# A nanobody against Helicobacter dephospho-CoA kinase

The chemical problem at this site on Helicobacter dephospho-CoA kinase was that greasy and charged side chains lay close together. A binder had to cover leucines, isoleucines and phenylalanines while also accommodating nearby aspartates and arginines, which are costly to bury without a partner. All structures and binding effects here were computed, and none should be taken as an experimental result.

Target sequence: MNLKHAFVLTGGIGTGKSTVASLLSLHGYSVLDADKIAHELFEQHNTEIAQLFPEVATNNTITRQALAPLIFTNKSARTKLESLIHPKVRAKMLEQAQELEAHHQPYFLDIPLFFEIEGIKTYGISQVVLIYAPRELQITRLQTRDGLSLEQIEQRLNTQMDVEIKKSLSPFVLDNSKDLKHLQAEVDRLLAQIKGS

Starting nanobody: QVQLQESGGGLVQAGDSLRLSCTTSGSTDDIYRVGWFRQAPGEEREFGASITYDGITNYADSVKGRFTISRDNAKNTVYLQMNSLKAEDTAVYYCAAELALSLSYFGEFKYWGQGTQVTVSS

In silico complex, binder last:
């Protein structure tokens, strides 16, 4: 409620959210990147993270490369890292959003897995822009991009909220099921909508 | 920031071999995975192969058995050895990097090289 001009960008794996974030930046809009903030916080809290994962730390420091294999294969390790990092990302994102709010212009928060982390409740932002692609196209893109088996892809999609449910919960939906020209038109339509609001 | 530079492209005959190199620079400790992609004229960019920092490889079915991806971490370089080249392998080849530990744990290849042309003549 305090962030009247904030819009969250989110989507599912394989929906092309990064392309939309780039297009919005090219239109002159501020896009706060939660992954960039997480990277910066990893560096700021490096020693604390190294102490959480001494098995892959060296001299009380840790690299993201060294930690990544553990995080990808061990759910307990993921939870431990998330418990440290996610609250700090949220706090920093909201701090930067508050600064942008004073300009009374639309701005965007690029937050992966927004619905899965209960982001409407935790961030207090309900103006969600979903970058949409149907499940079949998500699968095709992940096969061609990452060489994953159908089984691996389905396992990951089934642990996330169904994109059709996200669509029903999102006041704004950008269709990324076609080509880039279509997506550019969808971005133009979104911008007309938020200016008319 | 991560920069990637491809090299080793060129014109070869069908049946030849060619090795591409992708040299990474900048914040290279942030790179978890490097991939090779290709794009033929009028087609969408296609995944070829990838390798993680800890050596796990993936290949598209179209290149399995003919292409081999490898890395030399000391040189910050990833190689694509392409054997038994065919005319349909003609494309611009791109390397790309995925940074470690995205919030989704399903990172994207966000940093891309400029591409190197491979042309296989019959």
């Amino acid at each position: 409620m305090n962030l009247k001009h904030a819009f969250v960008l989110t989507g599912g794996i394989g929906t092309g959210k990064s392309t939309v974030a780039s297009l919005l930046s090219l239109h002159g809009y501020s896009v706060l990147d939660a992954d960039k903030i997480a990277h910066e916080l990893f560096e700021q809290h490096n020693t604390e993270i190294a102490q959480l994962f001494p098995e892959v730390a060296t001299n009380n420091t840790i690299t993201r490369q060294a930690l990544a294999p553990l995080i990808f294969t061990n759910k307990s390790a993921r939870t431990k890292l998330e418990s440290l990092i996610h609250p700090k990302v949220r706090a920093k994102m909201l701090e930067q959003a508050q600064e942008l709010e004073a300009h009374h212009q639309p701005y965007f928060l690029d937050i992966p897995l927004f619905f899965e982390i209960e982001g409407i409740k935790t961030y207090g932002i309900s103006q969600v822009v979903l970058i949409y692609a149907p499940r079949e196209l998500q699968i095709t893109r992940l096969q061609t991009r990452d060489g994953l088996s159908l089984e691996q892809i389905e396992q990951r999609l089934n642990t996330q909220m169904d994109v059709e449910i996200k669509k029903s919960l999102s006041p704004f939906v950008l269709d990324n099921s076609k080509d880039l020209k279509h997506l550019q038109a969808e971005v133009d339509r979104l911008l007309a909508q938020i200016k008319g609001s | 920031q991560v920069q990637l530079q491809e090299s080793g492209g060129g014109l070869v005959q069908a049946g030849d071999s060619l090795r591409l190199s992708c040299t990474t620079s900048g914040s290279t400790d942030d790179i978890y995975r490097v991939g090779w992609f290709r794009q033929a004229p009028g087609e969408e960019r296609e995944f070829g192969a990838s390798i993680t920092y800890d050596g796990i490889t993936n290949y598209a079915d179209s290149v399995k058995g003919r292409f081999t991806i490898s890395r030399d971490n000391a040189k910050n370089t990833v190689y694509l050895q392409m054997n038994s080249l065919k005319a349909e392998d003609t494309a611009v080849y791109y390397c790309a990097a995925e940074l470690a530990l995205s919030l989704s744990y399903f990172g994207e290849f966000k940093y891309w090289g400029q591409g190197t042309q491979v042309t296989v003549s019959s």

Numbering runs sequentially along each chain, not by an antibody scheme. Every replacement was made in the nanobody, and each trial was compared with the reference, the best design up to that point.

## CDR1 and CDR3 along the target's helices

In trial 1, T28->S/Y32->F/L99->V/L101->F was predicted to bind more weakly. The binder's S28 lacked the backbone hydrogen bond that threonine had made to the target's Q65, and F32 no longer packed on target P69. F101 stayed in the largely hydrophobic patch around target F42, L67 and I71, but traded A68 for L81. Any of these changes could have contributed.

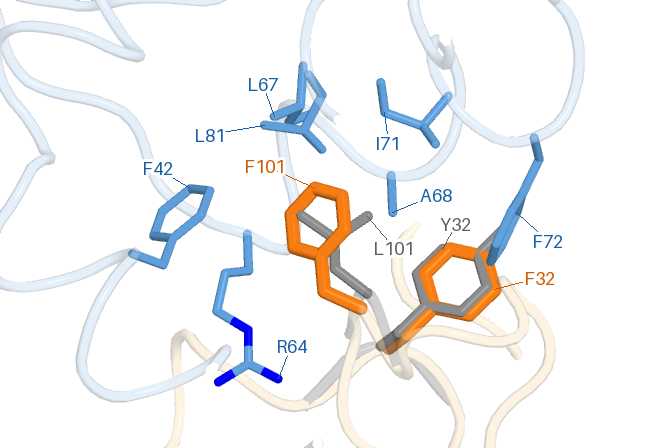
L101->F and Y32->F near target F42, A68, I71 and F72, with old side chains gray, new ones orange and target residues blue. Throughout, dashed lines are the polar contacts of just the one model drawn; a bond that most other predictions lack is treated as absent in the text.

Trial 2, I31->L/A100->E/L103->Y/F106->W, was expected to hurt. The binder's Y103 left the target's P112 for H86 and V89, while W106 exchanged target L142 and L148 for F72. CDR1 formed new hydrogen bonds, but its Y32 lost target A68 and F72. The bulkier side chains may have rearranged the fit without improving it.

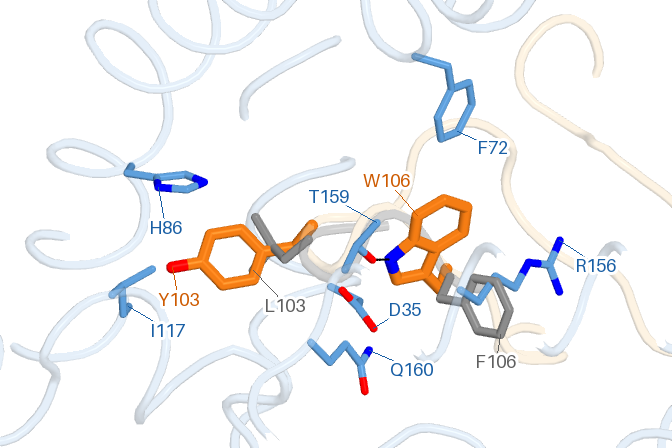
L103->Y and F106->W with target D35, F72, H86 and R156.

A100->P/L101->E/S102->Q/Y105->K gave a predicted loss in trial 3. The binder's E101 abandoned the hydrophobic patch and sat by the target's acidic D35. K105 lost tyrosine's hydrogen bond to target E82 and approached the basic R78, so both new charges faced their own kind. P100, which has no amide hydrogen, also lost the backbone hydrogen bond to target R64.

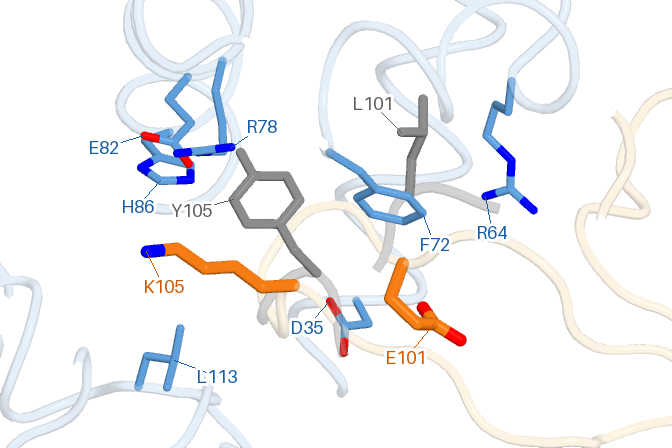
Y105->K and L101->E with target D35, R64, R78 and E82.

## The middle of CDR3

Trial 4 made the single replacement S104->V, which was expected to reduce affinity. Serine had packed on the target's L113, whereas valine lay against P112, and the binder's framework residue F47 lost its backbone hydrogen bond to target T144. A β-branched side chain may have been awkward at this point in the loop.

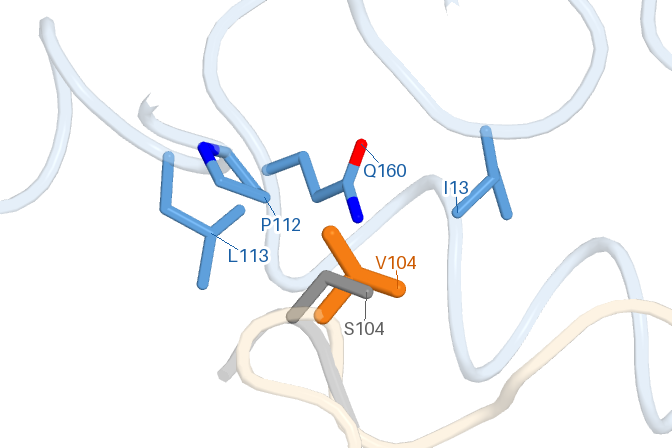
S104->V beside target P112 and L113.

F106->L, in trial 5, was predicted to be neutral. Leucine kept the packing on the target's I13, L148 and R156, though not L142. An aromatic ring thus seemed dispensable if the side chain stayed hydrophobic. The reference kept its phenylalanine.

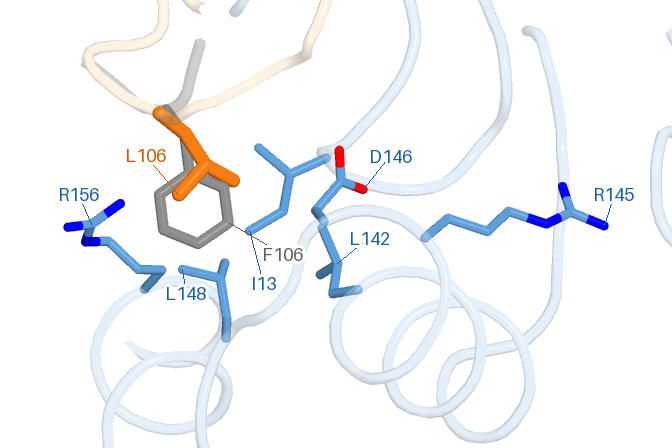
F106->L among target I13, L142, L148 and R156.

Trial 6 combined Y32->F/L103->I/Y105->W/E108->A and was predicted to bind much more weakly. In the reference, the binder's Y105 and E108 had hydrogen-bonded to the target's E82 and S18, and both of those polar groups were removed. The variant could not be placed reliably on the target, however, so its contacts were unknown and no single replacement could be blamed.

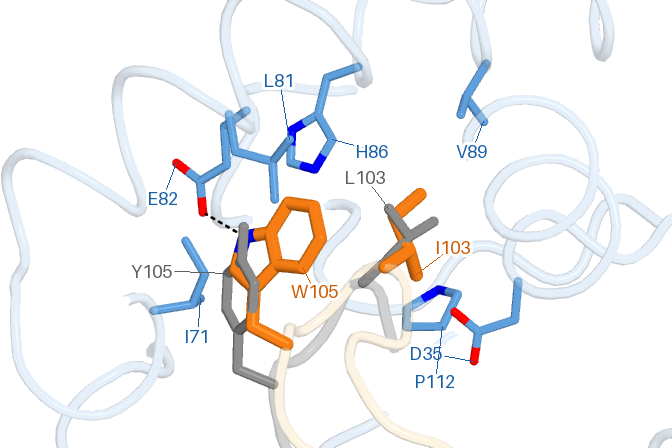
L103->I and Y105->W with target D35, I71, E82 and P112.

## CDR2 and the end of CDR1

For D54->Y, in trial 7, the prediction was a large loss. The binder's aspartate had packed on the target's P69, which tyrosine only grazed, and the distant hydrogen bond from binder E108 to target S18 disappeared. The ring may have disturbed how the nanobody sat, although the local contacts did not explain so large an effect.

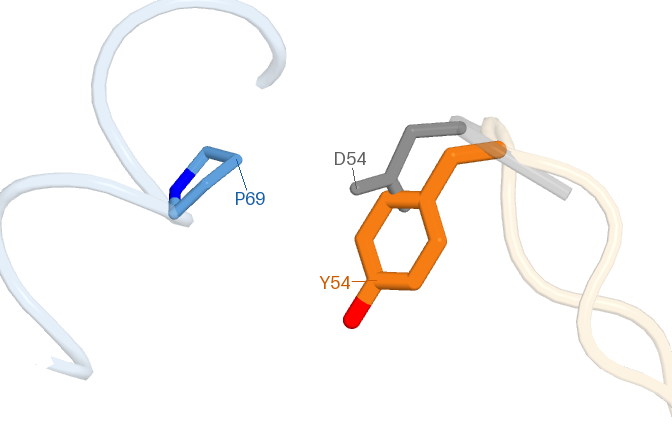
D54->Y beside target P69.

R33->L was predicted to be deleterious in trial 8. Arginine had formed a salt bridge with the target's D146, while leucine found no lasting partner. Being shorter and uncharged, it presumably could neither reach nor compensate that carboxylate.

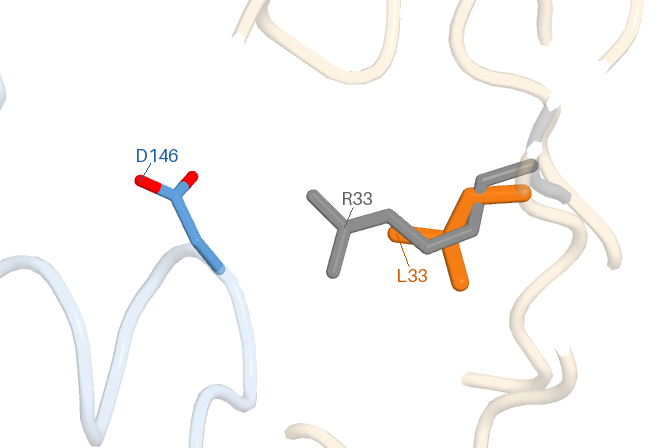
R33->L near target D146.

## The loops around target H39 and R64

Trial 9, T28->I/D30->S/L101->G/S104->G, was expected to bind more weakly. Glycine gave up the binder's L101 packing on the target's F42, R64, L67, A68 and I71, and S30 lost aspartate's hydrogen bond to target H39. The binder's S102 picked up target A38 and R64, but a serine was probably too small and polar to stand in for the leucine.

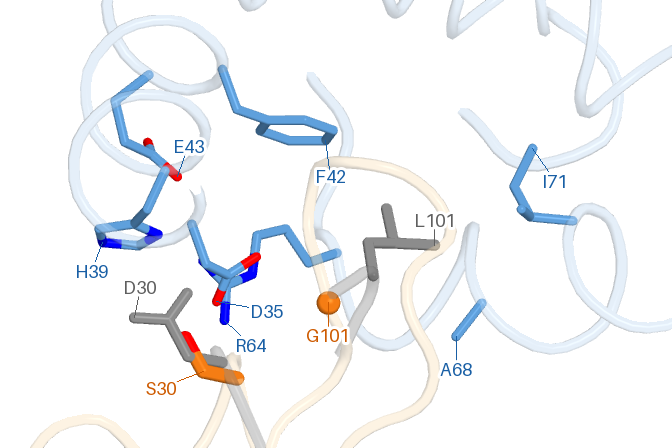
L101->G and D30->S with target H39, F42, R64 and I71.

In trial 10, D29->L/R33->H/L103->N/F109->E was expected to reduce affinity sharply, and no trustworthy binding pose emerged. Judging only from the reference, the replacements removed the arginine paired with the target's D146, put an acid near that same aspartate, and made the binder's packing residue 103 polar. These remained possible causes only.

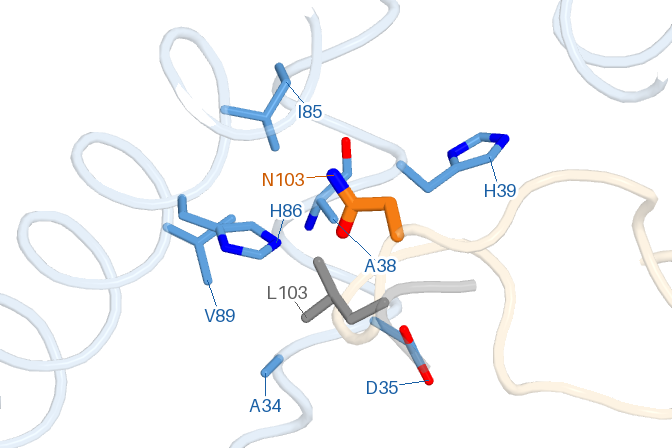
L103->N, with the variant laid onto the earlier design's pose, near target A34, D35 and A38.

Trial 11, L101->G/S102->I/S104->G/K110->D, left predicted binding about the same, and the reference was retained. The binder's L101 packing vanished again, but this time I102 settled against the target's A38, H39, F42, R64 and I85, where serine had only brushed D35. The neighboring isoleucine plausibly took over part of the leucine's job, suggesting that hydrophobic cover mattered more than which position supplied it.

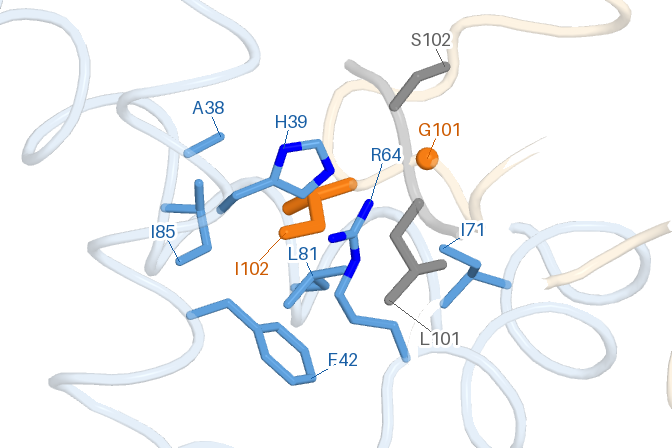
L101->G and S102->I with target A38, H39, F42, R64 and I85.

## CDR1 and CDR2 around target Q65 and P69

D29->T, in trial 12, was predicted to bind more tightly and became the reference. Threonine kept the packing on the target's T63 and added a backbone-to-backbone hydrogen bond with Q65. A neutral, β-branched residue may have suited the local loop shape, and it removed an acid with no salt-bridge partner. The binder's F47 lost its packing on target R145 and D146, so those contacts appeared expendable.

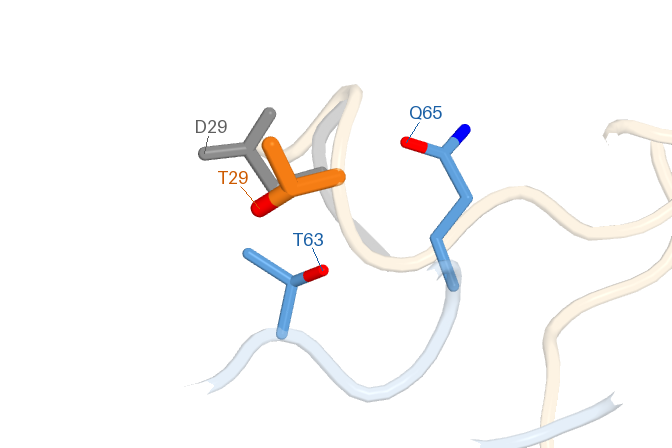
D29->T beside target T63 and Q65.

Trial 13, T28->I/T29->D/L101->G/S104->G, was predicted to be strongly deleterious. The binder's L101 packing was lost with no hydrophobic substitute at 102, and L103 came away from the target's P112. The restored D29 kept the backbone bond to target Q65, so that bond did not strictly require threonine. The uncovered hydrophobic patch was a likely contributor.

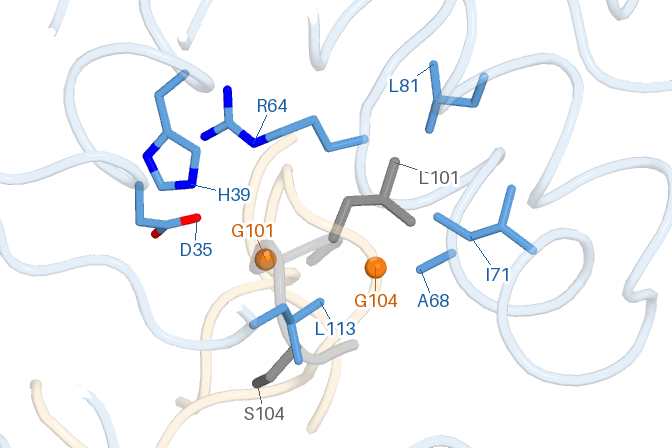
L101->G and S104->G with target R64, A68, I71 and L113.

In trial 14, D54->V was expected to hurt badly. Valine made no persistent target contact. The binder's Y53 moved onto the target's P69, while Y32 lost both P69 and A68. Since a small and a large hydrophobic residue had now both fared poorly, aspartate may have helped position the neighboring loops, though the contacts did not establish this.

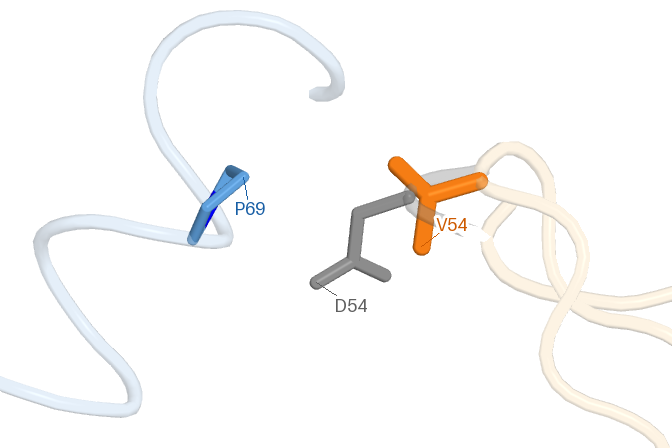
D54->V beside target P69.

## The interface from target R64 to the D146 loop

T29->D/N58->E/S104->G/F106->Y produced a large predicted loss in trial 15. The binder's E58 lost asparagine's hydrogen bond to the backbone of target G147, and Y106 left target I13 for F72. Backbone hydrogen bonds from binder 29 to target Q65 and from binder A100 to target R64 also went. The losses were too widespread to assign to one replacement.

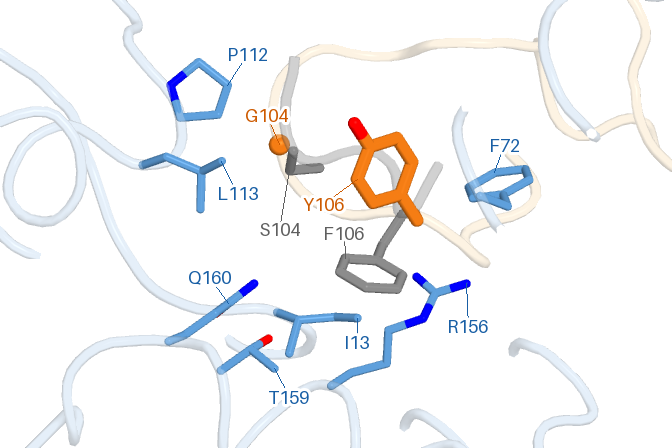
F106->Y and S104->G with target I13, F72, L113 and R156.

Trial 16, L99->E, was expected to enhance affinity and was carried forward. Leucine had made no stable contact, whereas glutamate formed a salt bridge with the target's R64 and packed on H39. The binder's L101 also gained a backbone hydrogen bond to H39, which binder D30 left for R64. Unlike the glutamate in trial 3, this one found an opposite charge and spared the hydrophobic packing, which probably explained the benefit.

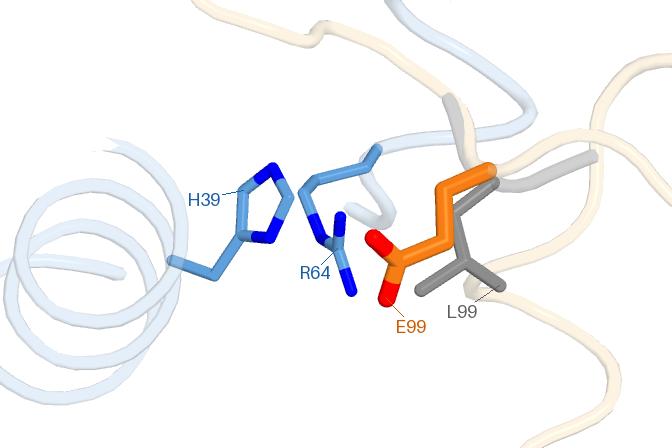
L99->E with target H39 and R64.

D30->S was predicted to make little difference in trial 17, so aspartate stayed. Serine gave up a salt bridge to the target's R64 but also removed a charge close to target E43. The effects may have cancelled, or the binder's E99 may already have satisfied the arginine.

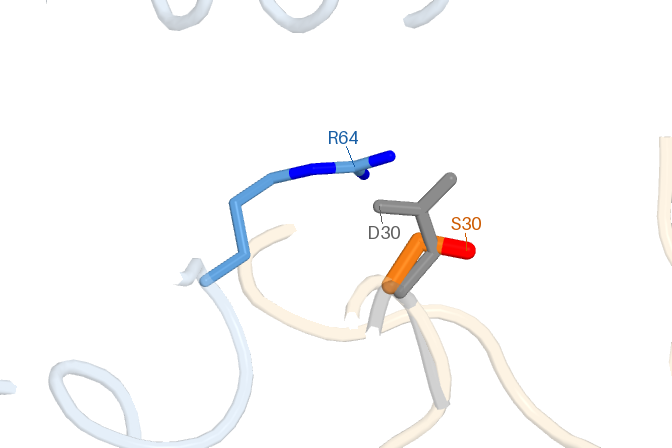
D30->S near target R64.

In trial 18, T28->I/L103->I/S104->G/F109->L gave a predicted gain and became the reference. The binder's I28 and I103 kept their backbone hydrogen bonds to the target's Q65 and D35. I103 packed on target A38 and L113, which G104 only skimmed, and L109 added a backbone hydrogen bond to target D146. The binder's Y105 left target I71, R78 and E82 for K17, D35, D110 and P112. Glycine may have eased this rearrangement, but none of the replacements was tested alone, and all except F109->L had appeared in unfavorable combinations.

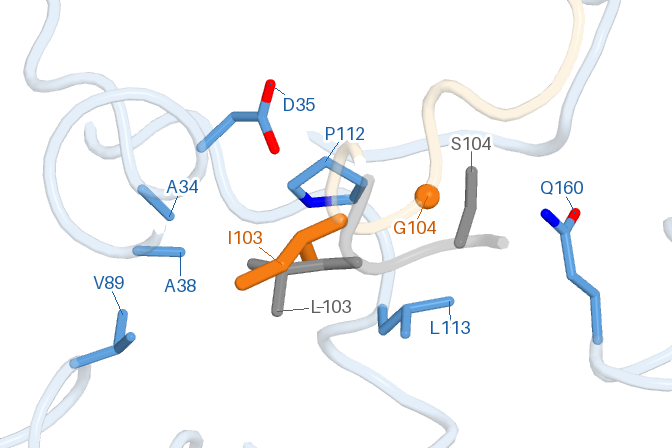
L103->I and S104->G with target D35, A38, P112 and L113.

## What the target favored

The best design overall came from trial 18 and carried T28->I/D29->T/L99->E/L103->I/S104->G/F109->L. It was predicted to bind much more tightly than the starting nanobody, with a confidently modelled interface.

Final nanobody: QVQLQESGGGLVQAGDSLRLSCTTSGSITDIYRVGWFRQAPGEEREFGASITYDGITNYADSVKGRFTISRDNAKNTVYLQMNSLKAEDTAVYYCAAEEALSIGYFGELKYWGQGTQVTVSS

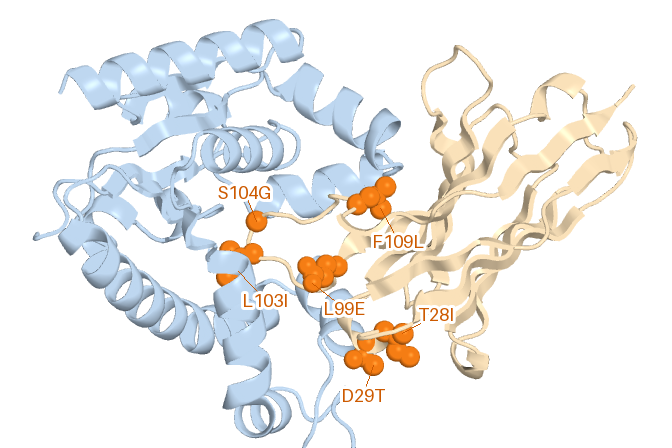
The whole final complex, with the target pale blue, the binder pale orange and side chains that differ from the start as orange spheres.

The predictions favored a CDR1 that hydrogen-bonded through its backbone to the target's Q65, with threonine at binder position 29. In CDR3, they favored glutamate at 99 facing target R64, and an aliphatic side chain at 101, or possibly 102, against the adjoining hydrophobic patch. Isoleucine at 103 with glycine at 104 suited the surface by target A38 and L113, at least in the final combination. Either phenylalanine or leucine served at 106, by target I13.

The models also favored keeping the binder's D54 and R33, the latter beside the target's D146 loop, while position 30 accepted serine once E99 was present. They argued against hydrophobic residues at 54, leucine at 33 and valine at 104. Less directly, the combined replacements warned against placing like charges together or stripping the side chain from 101 with nothing hydrophobic to replace it.